A tyrosine in a glycine-containing loop marks this site on the MazF toxin (transcriptional modulator of MazE) from Hyphomicrobiales, against which an antibody Fv was mutated step by step. All structures and outcomes here came from computational prediction, and none was measured in an experiment.

Target sequence: MKRGDVVIVALPGDYGKARPAVVLQNDRLAGKLDSSVIALLTTFDEGARVLRVAVEPTKENGLAKTSRVMVDKLYSLPRHRMREAIGHLDTETMLNVDRALMMLLALDPLRVNDRSSPSEGDTP

Starting Fv: VH: QVQLVQSGAEVKKPGASVKVSCKASGYTFTDHDMHWVRQAPGQGLEWMGYIDIEIDEAKYAQNFQDRVTMTRDTSISTAYMELSRLRSDDTAVYYCARLPDGKFGSSFAYWGQGTTVTVSS VL: DIVMSQSPSSLSASVGDRVTITCKSSQSLLDDDISKNLLAWYQQKPGKSPKLLIYWASKRASGVPDRFSGSGSGTDFTLTISSLQPEDFATYYCQQSSDGITFGQGTKLEIK

Binder residues carry H: for the heavy chain or L: for the light chain, numbered sequentially along each, and target residues have no prefix. At the start, H:Tyr50 hydrogen-bonded to the loop backbone from Gly13 to Tyr15, while H:Asp52 and H:Glu54 formed salt bridges with Arg81. H:Phe104 lay against Ile8 and nearby residues, and CDR-L1 reached Pro20, Thr43 and Lys65. Each mutant was made from the best design so far and compared with it.

The combination of H:D31R, H:G105M and L:L38K was predicted to hurt binding badly. H:Asp31 had contacted His80, H:Gly105 had shared a backbone hydrogen bond with Gly16, and L:Leu38 had grazed Lys17. The mutant could not be placed reliably on the target, so the cause stayed unclear, and it was dropped.

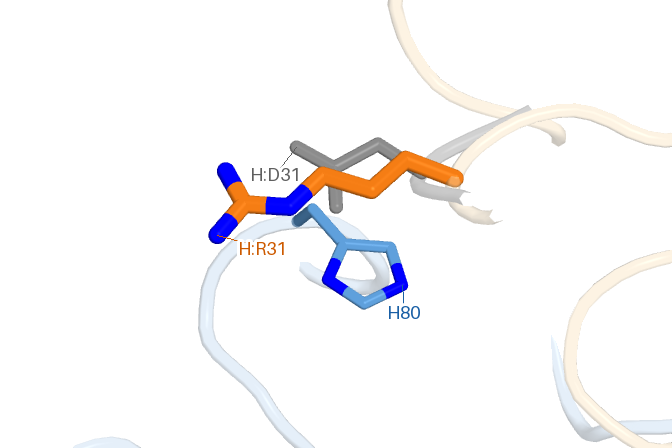
H:D31R beside His80, with the old side chain in gray, the new one in orange and the target in blue. Here and below, any dashes link polar atoms that lie close in one sampled model; the text goes by what most predictions agree on, which may be fewer bonds.

Modelled binding after H:D33W, L:D32V and L:S98D deteriorated sharply. Originally, H:Asp33 had skimmed Tyr15 and Gly16, L:Asp32 had paired with Lys65, and the backbone of L:Ser98 had bonded to Lys17. Tryptophan may have crowded the loop, but no dependable structure emerged to show it. The starting design stayed.

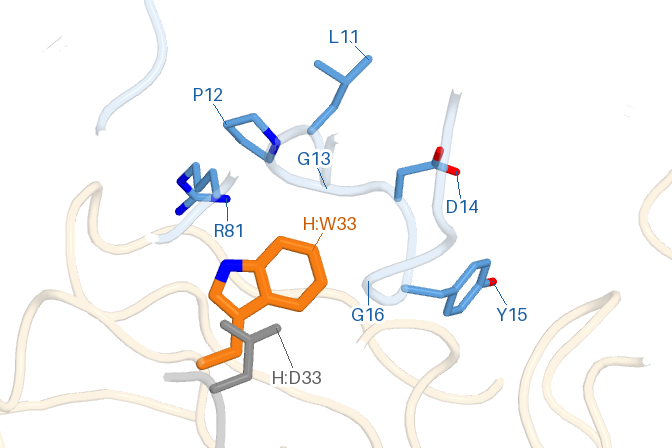
H:D33W with the target stretch from Leu11 to Gly16, and Arg81.

Binding-wise, the mutant with H:S106V, L:L30Y and L:L38Y was predicted to be improved. H:Val106 traded the serine's hydrogen bond to the Tyr15 backbone for packing against that residue. L:Tyr38 reached farther than leucine, lying along Lys17 and bonding to the Ala18 backbone, while L:30 made no consistent contact in either form. Elsewhere, H:Ile55 met Pro12 and H:Trp47 left Tyr15. A closer fit around the loop plausibly explained the gain, and all three mutations were kept.

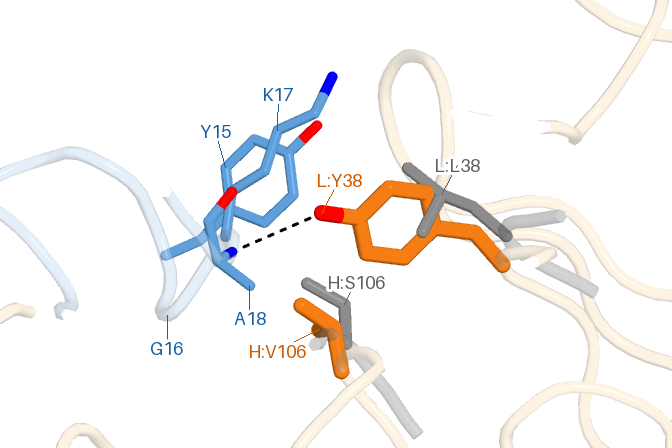
H:S106V and L:L38Y with Tyr15, Gly16, Lys17 and Ala18.

The bottom line on H:D31N, H:F104R and H:V106S was much poorer predicted binding. These positions had engaged His80, the patch around Ile8 and Arg83, and Tyr15, respectively. Arginine probably suited phenylalanine's place badly, given its nonpolar neighbors and the like charge of Arg83, but the modelled complex was too uncertain to tell. The set was discarded.

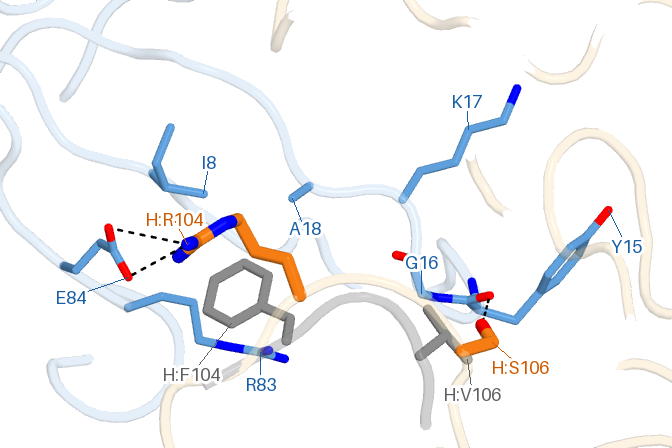
H:F104R and H:V106S amid target residues including Ile8, Tyr15, Ala18 and Arg83.

With H:D31A, H:E57R and H:L99I, computed affinity decreased relative to the best design so far. H:Ala31 retained the aspartate's contacts with His80. H:Arg57 lost a faint touch on Gly13, H:99 shifted its marginal contact from Tyr15 and Gly16 to Arg83, and H:Ile55 came off Pro12. This suggested a looser hold on the loop without singling out a mutation, and none was kept.

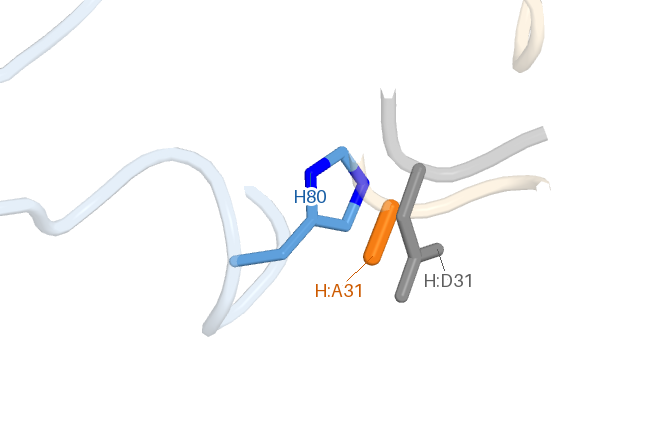
H:D31A next to His80.

The binder with L:G100V was a far weaker predicted hit than the best design so far. This CDR-L3 glycine had sat at the edge of Tyr15, and the mutant gave no trustworthy binding geometry. The position may lack room for a branched side chain or need a backbone shape that favors glycine, which was retained.

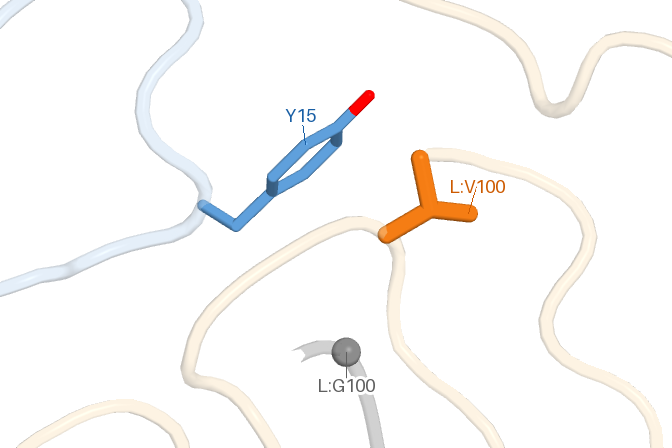
L:G100V next to Tyr15.

The H:D31Y change was predicted to help binding. In CDR-H1, tyrosine still rested against His80, although the backbone hydrogen bond disappeared and H:Phe104 lost touch with Val9 and Ala18. A broad aromatic face probably complemented the histidine ring better than a short acid had. The mutation was carried forward.

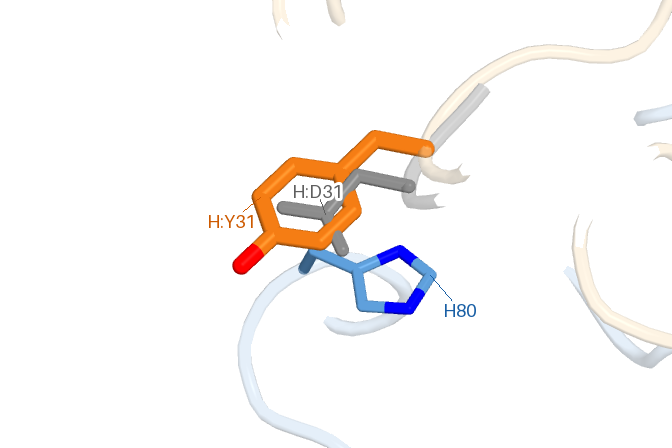
H:D31Y next to His80.

Modelled binding after H:Y50Q deteriorated. The CDR-H2 tyrosine had covered Gly13 and Tyr15 and bonded to the Gly13 backbone, whereas glutamine kept only the Tyr15 contact. H:Val106 also left Tyr15, and new packing by H:Lys59 on Tyr15 and H:Phe104 on Ala18 apparently did not compensate. Tyrosine stayed, its rigid ring seemingly better able to span the loop.

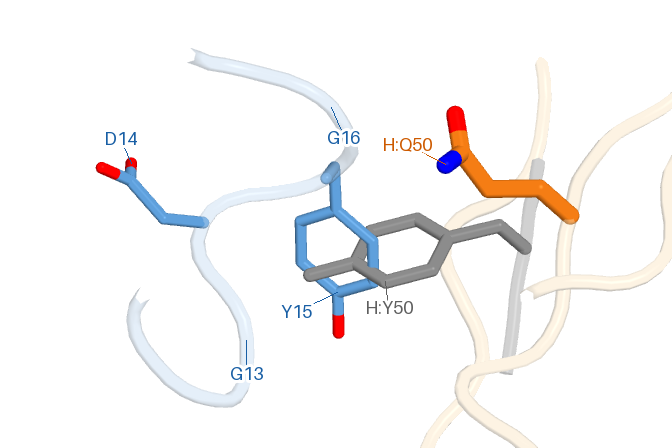
H:Y50Q with Gly13, Asp14, Tyr15 and Gly16.

In predicted binding, the L:Y38F mutant was impaired. Phenylalanine still lay along Lys17 but lacked the hydroxyl that had bonded to the Ala18 backbone. No other contact changed, which pointed to that bond as a useful part of the interface. Tyrosine was retained.

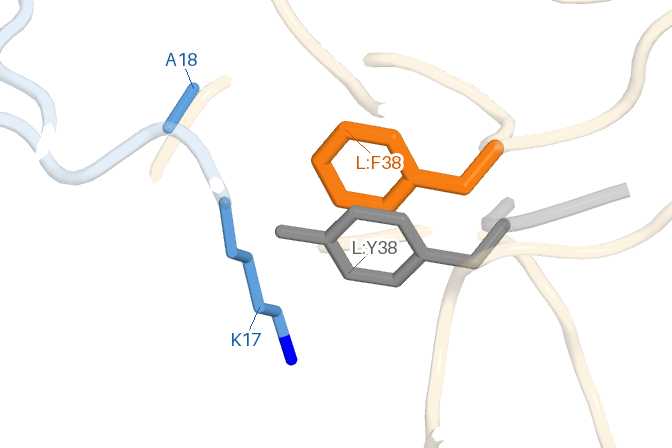
L:Y38F with Lys17 and Ala18.

For H:G102D, L:D32S and L:S35D, the bottom line was improved predicted binding. H:Asp102 turned a glancing contact with Arg83 into a hydrogen bond through its own backbone. L:Ser32 gave up the Lys65 salt bridge but bonded to Thr43 and nestled against both residues, and L:Asp35 settled more firmly on Ala64. H:Lys103 also gained a bond to the His80 backbone, and L:Tyr30 reached Lys65. Either chain could have supplied the benefit, and all three mutations were adopted.

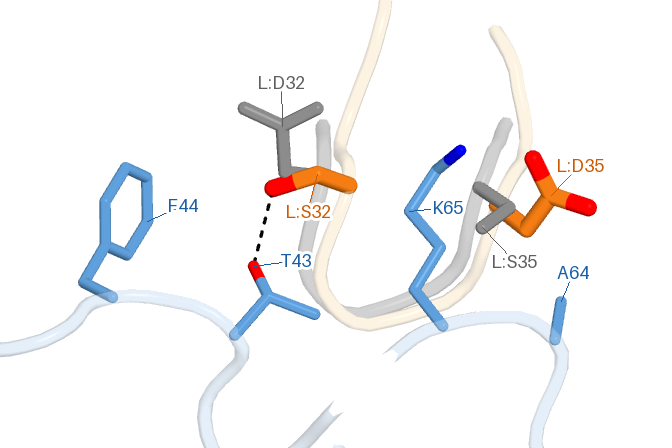
L:D32S and L:S35D with Thr43, Phe44, Ala64 and Lys65.

With H:E54D, L:S32G and L:Y38I, computed affinity fell far below that of the best design so far. The shorter H:Asp54 kept the Arg81 salt bridge but no longer bonded to His80. L:Gly32 held Thr43 only through its backbone, and L:Ile38 lost Lys17 and Ala18. The bonds from H:Asp102 to Arg83 and H:Lys103 to the His80 backbone vanished too, as did packing on Pro12, though H:Leu99 gained Gly16. With losses on both chains, no one mutation could be blamed, and the mutant was dropped.

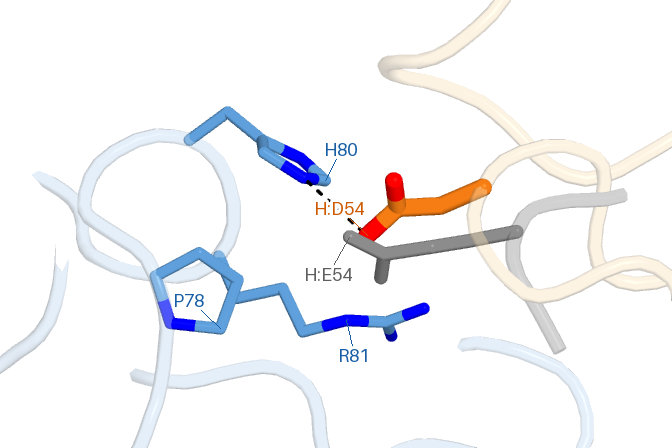
H:E54D with Pro78, His80 and Arg81.

The binder with H:K103G, L:Y38W and L:S98D was predicted to be a comparable hit to the best design so far. H:Gly103 forfeited the lysine's bonds to His80. L:Trp38 covered Lys17 and Ala18 without tyrosine's hydrogen bond, and L:Ile34 left Ala18. L:Asp98 preserved the backbone bonds to Tyr15 and Lys17 and added a salt bridge with Lys17. Gains and losses may have cancelled, and the set was not adopted.

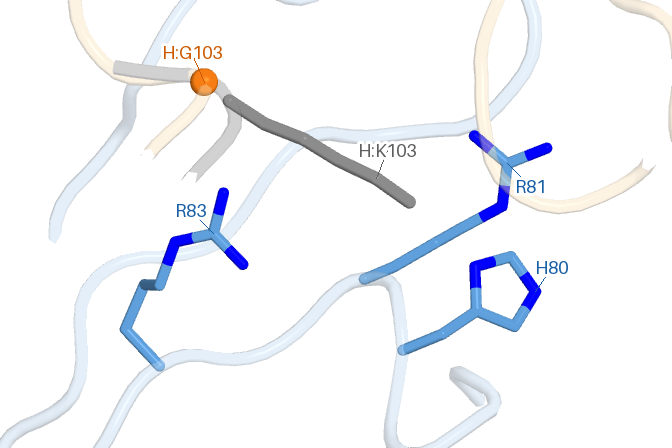
H:K103G with His80, Arg81 and Arg83.

The L:S98F change was neutral for predicted binding. Like serine, phenylalanine bonded to Tyr15 and Lys17 through its backbone, which probably explained why such a different side chain mattered so little. Serine stayed.

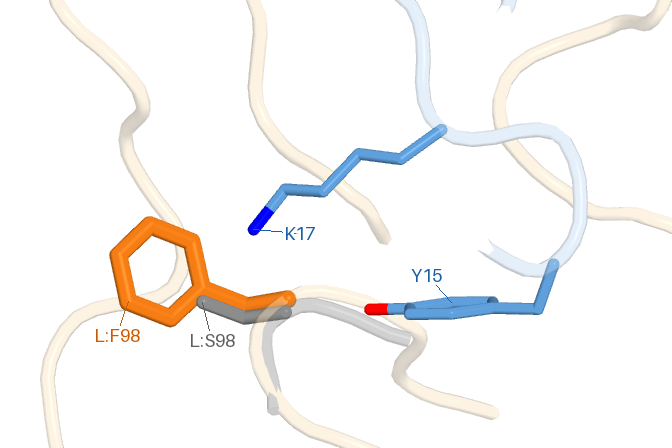
L:S98F with Tyr15 and Lys17.

Modelled binding after H:E54A deteriorated greatly. Alanine could form neither the hydrogen bond to His80 nor the salt bridge with Arg81. H:Asp52 also lost its bond to Gly13, H:Ile55 left Pro12, and H:Asp102 released Arg83, suggesting that the glutamate helped seat the surrounding heavy-chain loops. The mutation was rejected.

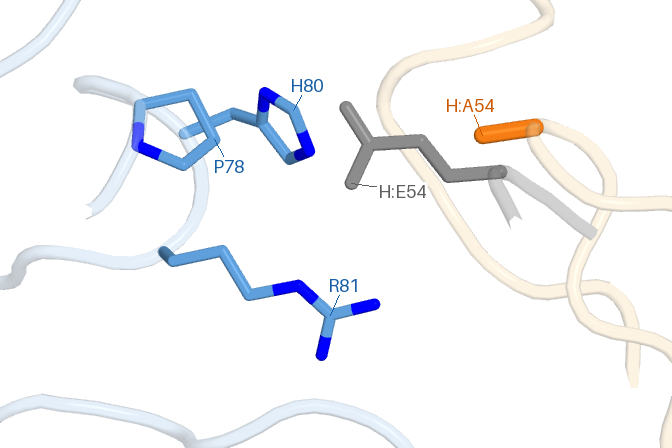
H:E54A with Pro78, His80 and Arg81.

The best design overall carried H:D31Y, H:G102D, H:S106V, L:L30Y, L:D32S, L:S35D and L:L38Y. It was predicted to bind far better than the starting Fv, with moderate confidence in the modelled interface.

Its sequence: VH: QVQLVQSGAEVKKPGASVKVSCKASGYTFTYHDMHWVRQAPGQGLEWMGYIDIEIDEAKYAQNFQDRVTMTRDTSISTAYMELSRLRSDDTAVYYCARLPDDKFGVSFAYWGQGTTVTVSS VL: DIVMSQSPSSLSASVGDRVTITCKSSQSLYDSDIDKNYLAWYQQKPGKSPKLLIYWASKRASGVPDRFSGSGSGTDFTLTISSLQPEDFATYYCQQSSDGITFGQGTKLEIK

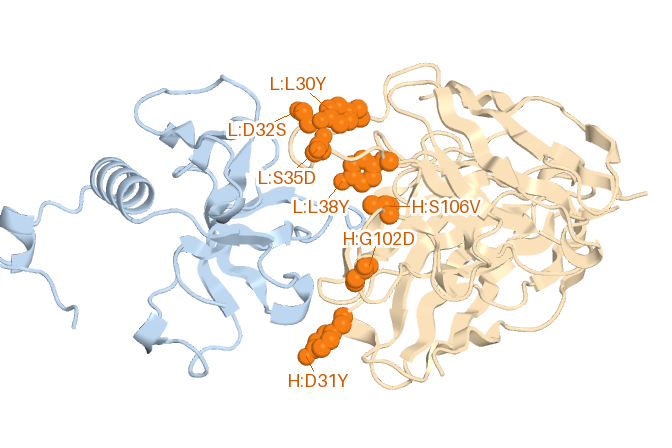
The whole final complex, with the target in pale blue, the binder in pale orange and side chains that differ from the start as orange spheres.

The predictions favored a binder that gripped the loop from Gly13 to Ala18 while anchoring on His80 and Arg81. Single mutations gave the clearest evidence: glutamate at H:54 to reach both helix residues, an aromatic ring at H:31 against His80, and tyrosines at H:50 and L:38 to combine packing with hydrogen bonds to the loop backbone. Valine at H:106 against Tyr15, aspartate at H:102 near Arg83, and L:Tyr30, L:Ser32 and L:Asp35 around Thr43, Ala64 and Lys65 were favored only within groups. L:98, working through its backbone, tolerated varied side chains.

The predictions argued against removing the acid at H:54, the ring at H:50 or the hydroxyl at L:38, and against replacing L:Gly100 with valine. Bulky residues at H:33 or H:105 and arginine in place of H:Phe104 also looked risky, though each was tried only alongside other mutations.